User: The target is an acyl carrier protein from Pseudoteredinibacter isoporae: MGLDTVELVMWVEEEFDISLSDDEASVVLTVGDLAELIANKVNEKHGKRWTYIDPLPAVIDVLVKDYGVKREKISTASRIVDDLGLD

The starting nanobody is: QVQLVETGGGLVQPGGSLKLSCAASGSTISGYIMGWYRQAPGKQRELVATMYSRGGTDSEDSVKGRFTISRDNAKNTVYLQMNSLKPEDTAVYYCNALLLKGGLSSYWGQGTQVTVSS

Structure prediction before any mutation:
Amino acid sequence: MGLDTVELVMWVEEEFDISLSDDEASVVLTVGDLAELIANKVNEKHGKRWTYIDPLPAVIDVLVKDYGVKREKISTASRIVDDLGLD
Amino acid sequence: QVQLVETGGGLVQPGGSLKLSCAASGSTISGYIMGWYRQAPGKQRELVATMYSRGGTDSEDSVKGRFTISRDNAKNTVYLQMNSLKPEDTAVYYCNALLLKGGLSSYWGQGTQVTVSS
Repeated sequence: MGLDTVELVMWVEEEFDISLSDDEASVVLTVGDLAELIANKVNEKHGKRWTYIDPLPAVIDVLVKDYGVKREKISTASRIVDDLGLD
Repeated sequence: QVQLVETGGGLVQPGGSLKLSCAASGSTISGYIMGWYRQAPGKQRELVATMYSRGGTDSEDSVKGRFTISRDNAKNTVYLQMNSLKPEDTAVYYCNALLLKGGLSSYWGQGTQVTVSS
């Protein structure tokens, strides 16, 4: 993983109070994949009933504000590395 | 616990306007990320517009320039101003309140039906 993706994983872990293994993080390709992983981990640890939709606004926000991604490039199908340019 | 109630839906002709309200009770919404979502028949619920706790707003490209999210903190209410409505905007519209810091929670309203038809 590049520096951007390591920082994004750390942000997710802190913001949602969850832990992501390297194996779990390595299979995330798209924004939708990340949002779904977040929801699953939040449900498991915190007893919630989230779907990928619940964390989605927060994921979009961090990509725009902290990584400078243009909002129009972001959809659930957008690939975090290949389409949005995080390394 | 936060309860959200959407109002303002209805039947409107193409090109018309509606203003949706999402009244919150149980807690102030100032720390929440507030979102409007919609679900058309047979489709998945999709994000339409967001108001971040820091005050920034965002909207999907398909509604950009037509829909505007706003907030009245004194009334603990979020609004969605919907202009230039099209038949494709027909859906049940839901309000969501998401809190990350200070609690990890996501609350949904019951939804309000918007129908755009001639």

Where do they meet?

Advisor: Mainly along the target's helical stretch from Ile53 to Lys65, with Glu15, Phe16, Trp50 and Arg71 nearby. Numbering is sequential along each chain, not an antibody scheme. Every structure and effect here is a computer prediction, with nothing measured in a lab. Changes are always in the nanobody, and the partners they touch are the target's. Each mutant is compared with the parent sequence, the best design so far.

User: What does Asn96→Ser + Lys101→Gly do? These CDR3 residues only graze the target's Asp54 and Glu15, respectively.

Advisor: The pair is predicted to be harmful. Gly101 gains a backbone hydrogen bond with Glu15, but Ser96 has no stable partner and the nanobody's Ser106 stops packing on Asp54. Weaker contact around Asp54 may outweigh the gain.

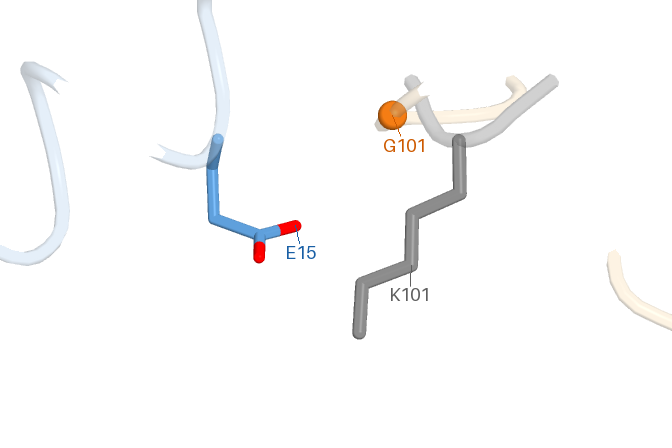
Lys101→Gly beside target Glu15, with the old side chain gray, the new orange and target residues blue. Each close-up shows one of several predicted models, with close polar atoms joined by dashes; the text goes by what most predictions agree on, which may be fewer bonds.

User: And Asp58→Asn + Leu100→Phe? Asp58 in CDR2 forms a salt bridge with Arg71, and Leu100 in CDR3 packs against Glu15 and Phe16.

Advisor: Predicted binding is reduced, and the nanobody docks differently. Neutral Asn58 only brushes Ile53 and Pro57, while Phe100 lies against Phe16, Val42, His46 and Trp50. Either the lost charge pair or the added bulk could be responsible.

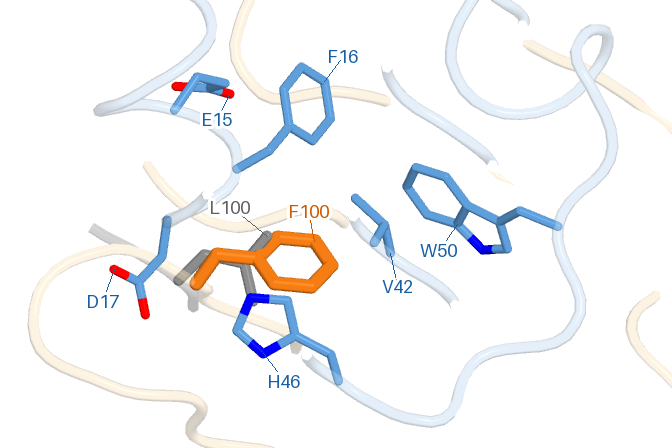
Leu100→Phe near target Phe16, Val42, His46 and Trp50, with the old binder overlaid on the new pose.

User: What about Tyr52→Ser + Ser106→Tyr? Tyr52 in CDR2 hydrogen-bonds to Pro57's backbone and touches Asp61. Ser106 in CDR3 touches Trp50 and hydrogen-bonds to Asp54.

Advisor: This mutant scores far below the parent sequence, with no reliable docking. Removing one ring may leave a gap, and adding the other may crowd the interface.

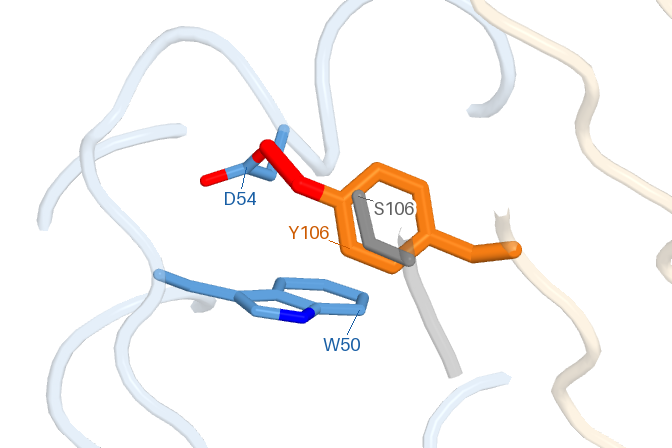
Ser106→Tyr beside target Trp50 and Asp54.

User: Leu100→Tyr alone, where leucine rests on Glu15 and Phe16?

Advisor: It is predicted to be very harmful, leaving no trustworthy arrangement. A rigid ring probably fits this spot less well than leucine.

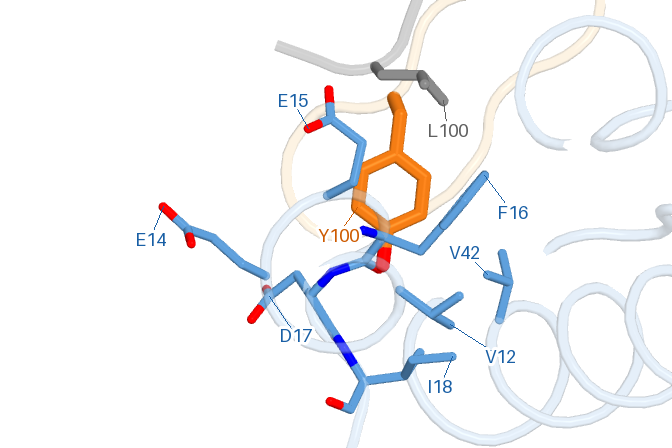
Leu100→Tyr overlaid on the earlier pose, near target Glu15 and Phe16.

User: How about Asn96→Arg, given asparagine's faint contact with Asp54?

Advisor: Predicted binding is improved, and this becomes the parent sequence. Arg96 forms a salt bridge with Asp54 and hydrogen-bonds to its backbone, so length and positive charge seem to suit this acidic spot. The nanobody also shifts: its Ile33 gains Pro57 and Asp61, its Leu47 moves from Pro57 to Ile53, its Leu98 leaves Trp50 and its Leu100 leaves Phe16.

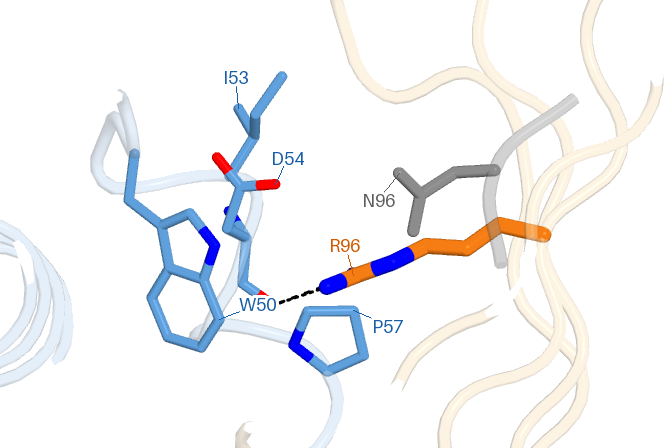
Asn96→Arg with target Trp50, Ile53, Asp54 and Pro57.

User: Arg54→Gln in CDR2? That arginine now lies against the target's Lys65.

Advisor: The mutant scores above the parent sequence and replaces it. Gln54 keeps the Lys65 contact, probably benefiting because it no longer puts one positive charge beside another.

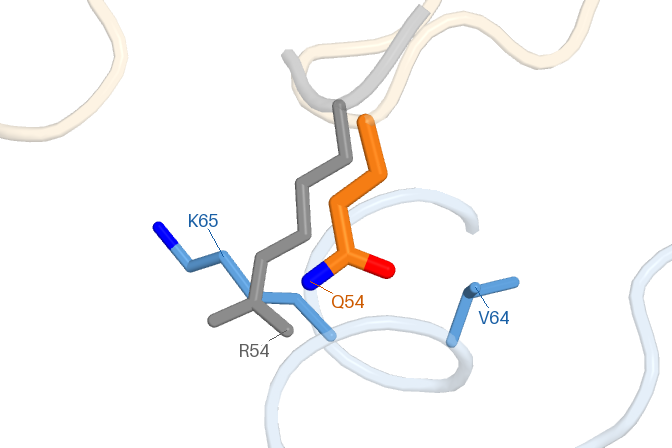
Arg54→Gln beside target Val64 and Lys65.

User: What happens with Leu98→Pro, where the CDR3 leucine touches Ala58?

Advisor: Predicted binding is sharply reduced, and no convincing complex emerges. Proline restricts the backbone and lacks an amide hydrogen, so it may distort the base of the loop.

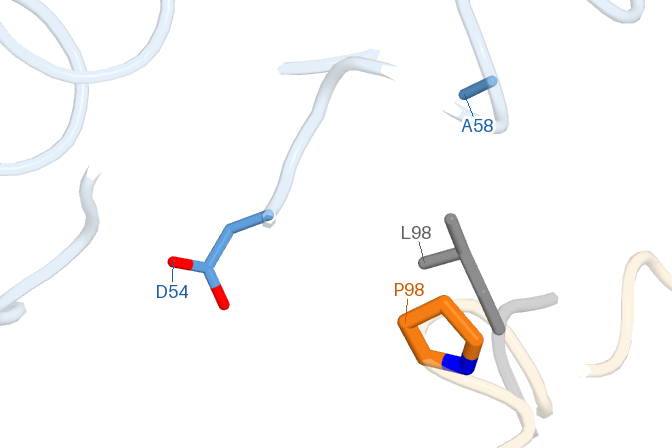
Leu98→Pro overlaid on the earlier pose, near target Asp54 and Ala58.

User: And Tyr52→Phe? The tyrosine now nestles among Pro57, Ile60, Asp61 and Arg71.

Advisor: This is predicted to be very harmful, with no dependable docking. Only the hydroxyl is gone, which suggests it matters, though the parent sequence's contacts don't show why.

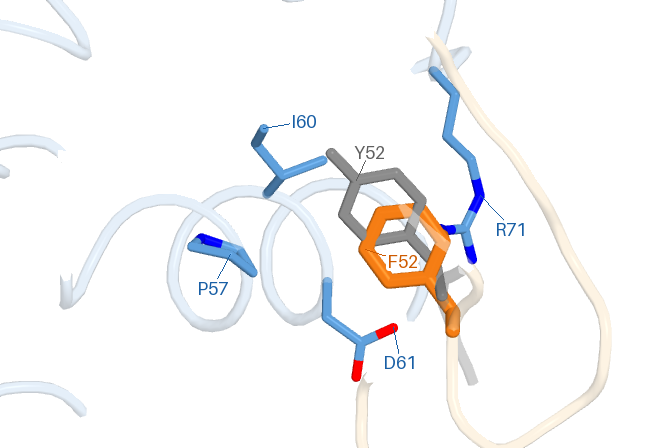
Tyr52→Phe among target Pro57, Ile60, Asp61 and Arg71.

User: Tyr52→Glu + Leu100→Tyr? Tyr52 has those same four partners, while Leu100 now just skims Glu15 and Asp61.

Advisor: The pair scores far below the parent sequence and binds in another orientation. Glu52 hydrogen-bonds to Thr76 and touches Ser75. Tyr100 hydrogen-bonds to Glu15 and touches Pro57, Ala58 and Asp61. These new contacts apparently cannot replace the original fit.

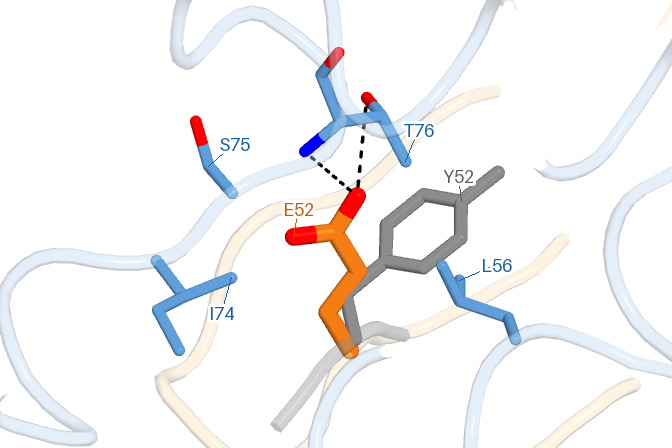
Tyr52→Glu near target Ser75 and Thr76, with the old binder overlaid on the new pose.

User: What about Ser53→Phe? This CDR2 serine hydrogen-bonds to Asp61 through both backbone and side chain.

Advisor: Predicted binding is greatly reduced. Phe53 finds no lasting partner, and although the nanobody's Leu100 gains Ala58, its Ile33, Gly102 and Leu104 each lose a contact. A bulky nonpolar ring cannot supply the hydroxyl that the carboxylate seems to favor.

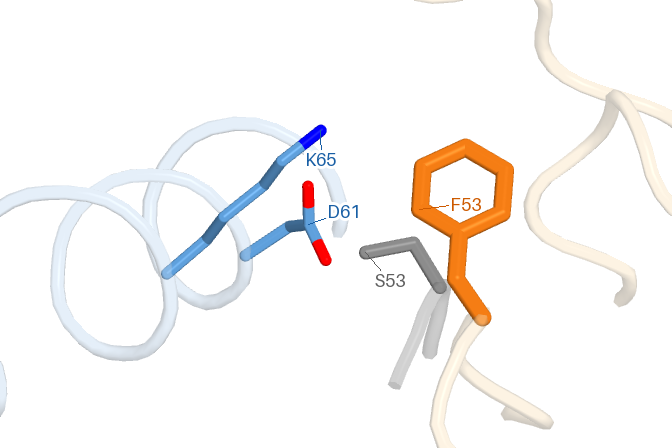
Ser53→Phe beside target Asp61 and Lys65.

User: Thr50→Ser + Gly102→Pro? Thr50 in CDR2 rests on Pro57, and the backbone of Gly102 in CDR3 hydrogen-bonds to Glu15.

Advisor: Together they are predicted to be very harmful. Ser50 hardly reaches Pro57, and Pro102 has no stable contact. The nanobody shifts, pulling its Ile33 off Pro57 and Asp61 and its Leu47 off Ile53. Both the missing methyl and the lost hydrogen bond could contribute.

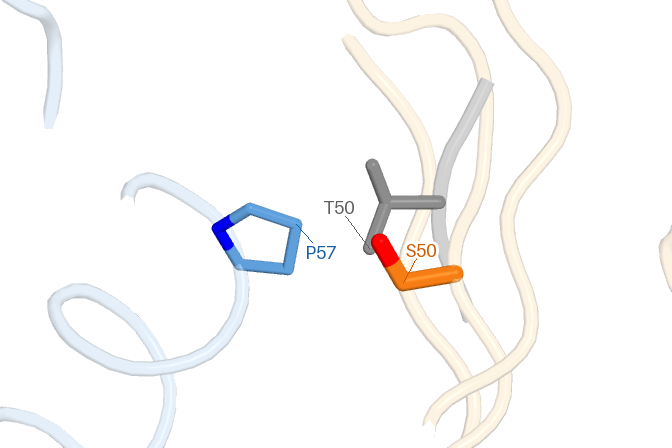
Thr50→Ser beside target Pro57.

User: And Thr50→Trp, at that same contact with Pro57?

Advisor: It scores far below the parent sequence. The new ring reaches Pro57, Ile60 and Arg71, and the nanobody's Arg45 and Leu47 find new partners. However, its Ile33 loses Pro57 and Asp61, and Leu47 leaves Ile53. The added bulk seems to displace better-fitting neighbors.

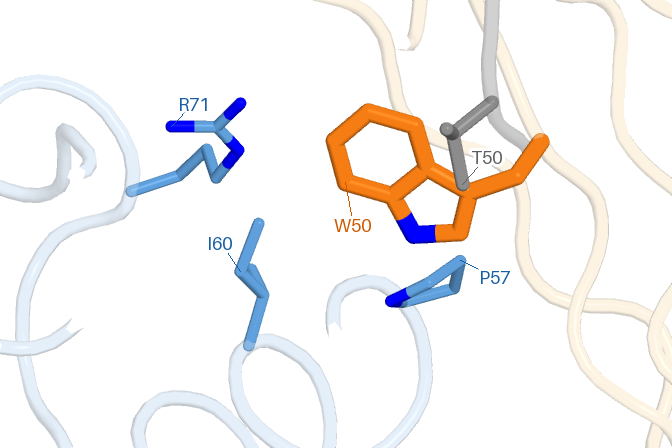
Thr50→Trp with target Pro57, Ile60 and Arg71.

User: Ser53→Trp + Leu100→Ile? The serine bonds to Asp61, and the leucine lightly touches Glu15 and Asp61.

Advisor: Predicted binding is severely reduced, without a credible docked structure. As with phenylalanine, losing the serine's hydrogen bonding is a plausible cause, though isoleucine's role cannot be separated.

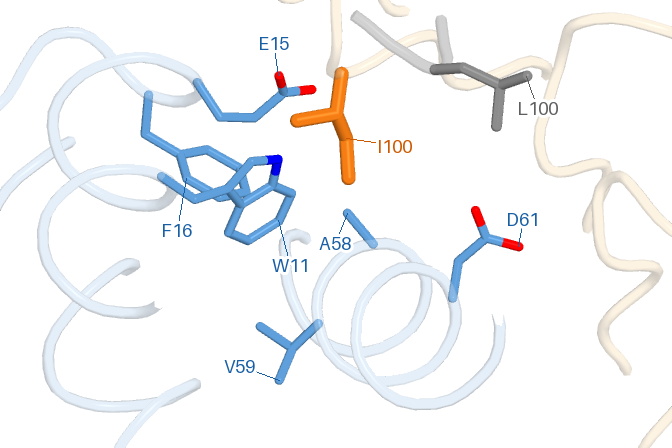
Leu100→Ile overlaid on the earlier pose, near target Glu15, Ala58 and Asp61.

User: What does Leu98→Thr + Leu104→Phe do? Leu98 touches Ala58, and Leu104 in CDR3 lies against Phe16, Val42, His46, Lys48 and Trp50.

Advisor: The pair is predicted to be helpful and becomes the parent sequence. Thr98 has no steady partner, while Phe104 packs against Glu15, Phe16, Trp50 and Ala58. Its backbone hydrogen-bonds to Glu15, replacing bonds from the nanobody's Gly102 and Gly103, and Leu100 settles onto Glu15 and Ala58. A ring may suit this aromatic patch, but either change could be contributing.

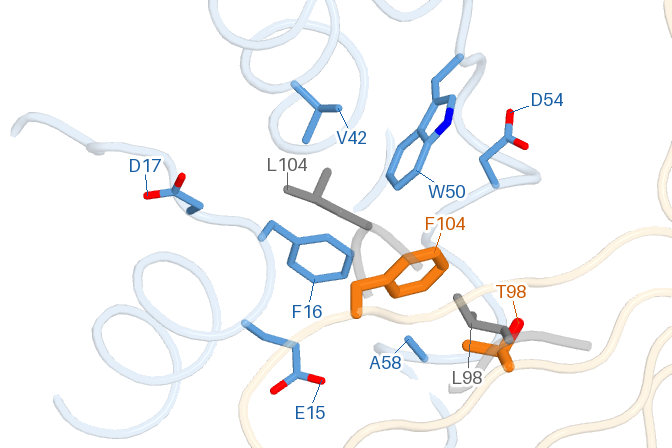
Leu98→Thr + Leu104→Phe near target Glu15, Phe16, Trp50 and Ala58.

User: Tyr52→Leu, against Pro57, Ile60, Asp61 and Arg71?

Advisor: This scores far below the parent sequence and gives no reliable complex. Taken with the phenylalanine result, it suggests that hydrophobicity alone is not enough here.

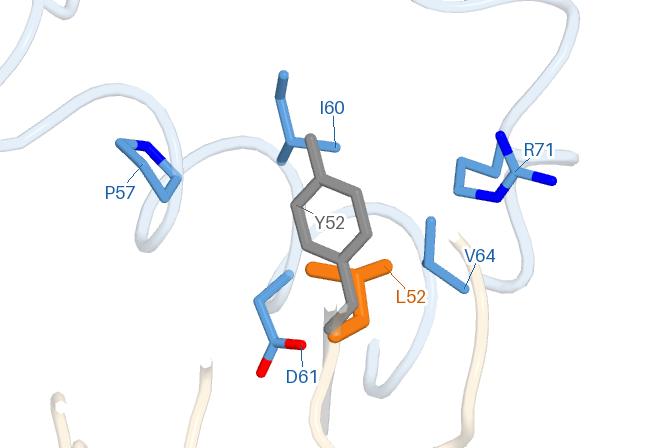
Tyr52→Leu overlaid on the earlier pose, among target Pro57, Ile60, Asp61 and Arg71.

User: Gly56→Met + Leu99→Tyr? Gly56 in CDR2 grazes Arg71, and Leu99 in CDR3 grazes Glu15.

Advisor: They are predicted to be very harmful, and the docking becomes uncertain. Such light contacts don't explain it, though bulkier residues might alter the loops' shapes.

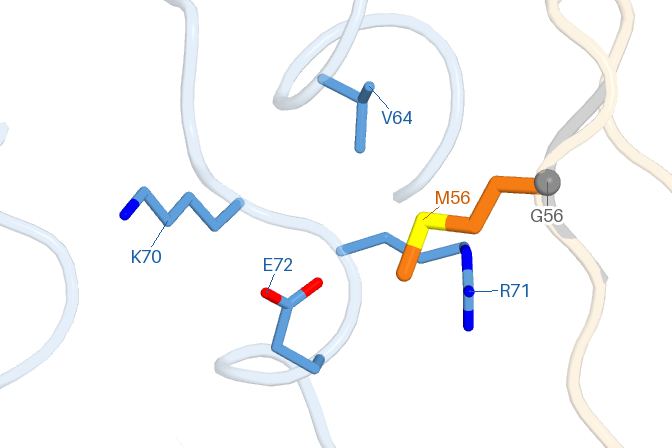
Gly56→Met overlaid on the earlier pose, near target Lys70, Arg71 and Glu72.

User: What about Lys101→Arg, where lysine only brushes Glu15?

Advisor: Predicted binding is essentially unchanged, so the parent sequence stays. Arginine keeps the charge and the same marginal contact, which probably makes the swap harmless.

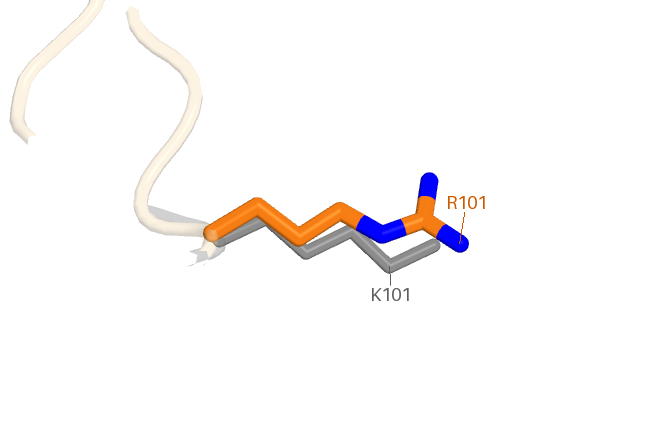
Lys101→Arg, with no target residue close enough to be drawn.

User: And Leu100→Tyr + Phe104→Leu? Leu100 touches Glu15 and Ala58. Phe104 touches both, plus Phe16 and Trp50, and bonds to Glu15's backbone.

Advisor: The mutant scores below the parent sequence. Tyr100 moves to Asp61, Val62 and Lys65 and hydrogen-bonds to Asp66. Leu104 lies on Val42, His46 and Trp50 without the backbone bond, and the nanobody's Arg96 loses its salt bridge. CDR3 seems less well seated, though neither change can be blamed alone.

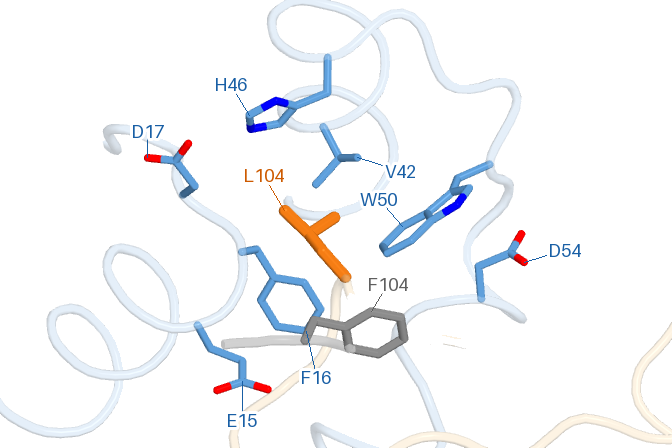
Phe104→Leu near target Glu15, Phe16, Val42, His46 and Trp50.

User: Which design is best overall?

Advisor: The one carrying Arg54→Gln + Asn96→Arg + Leu98→Thr + Leu104→Phe. It scores far above the starting nanobody, with a confidently predicted interface: QVQLVETGGGLVQPGGSLKLSCAASGSTISGYIMGWYRQAPGKQRELVATMYSQGGTDSEDSVKGRFTISRDNAKNTVYLQMNSLKPEDTAVYYCRATLLKGGFSSYWGQGTQVTVSS

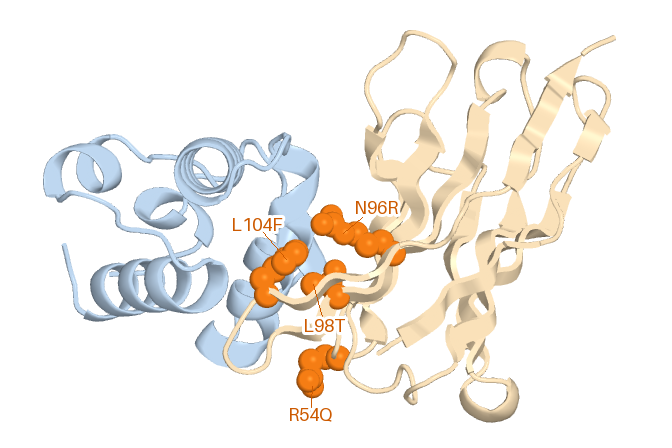
The final complex, with the target pale blue, the binder pale orange and side chains that differ from the start as orange spheres.

User: So what does this target want from a binder?

Advisor: The predictions favor a close fit along the target's Ile53 to Asp61 stretch, with charges matched around it. In the nanobody, that means a long positive side chain at 96 for the target's Asp54, a small hydroxyl at 53 for Asp61, and neutral glutamine at 54 beside Lys65. Position 52 favors tyrosine, with even phenylalanine failing to substitute, and compact Thr50 suits the target's Pro57. The nanobody's Ile33, Tyr37 and Leu47 complete the packing, while its Thr57 and Asp58 engage Arg71.

In CDR3, the predictions favor leucine at 100 and, alongside Thr98, phenylalanine at 104 against the target's Phe16 and Trp50. Position 101 accepts lysine or arginine. They disfavor large rings at nanobody positions 50, 53 and 100, proline at 98, and positive charge facing the target's Lys65. Extra contacts are not expected to help when they dislodge the ones already holding the interface together.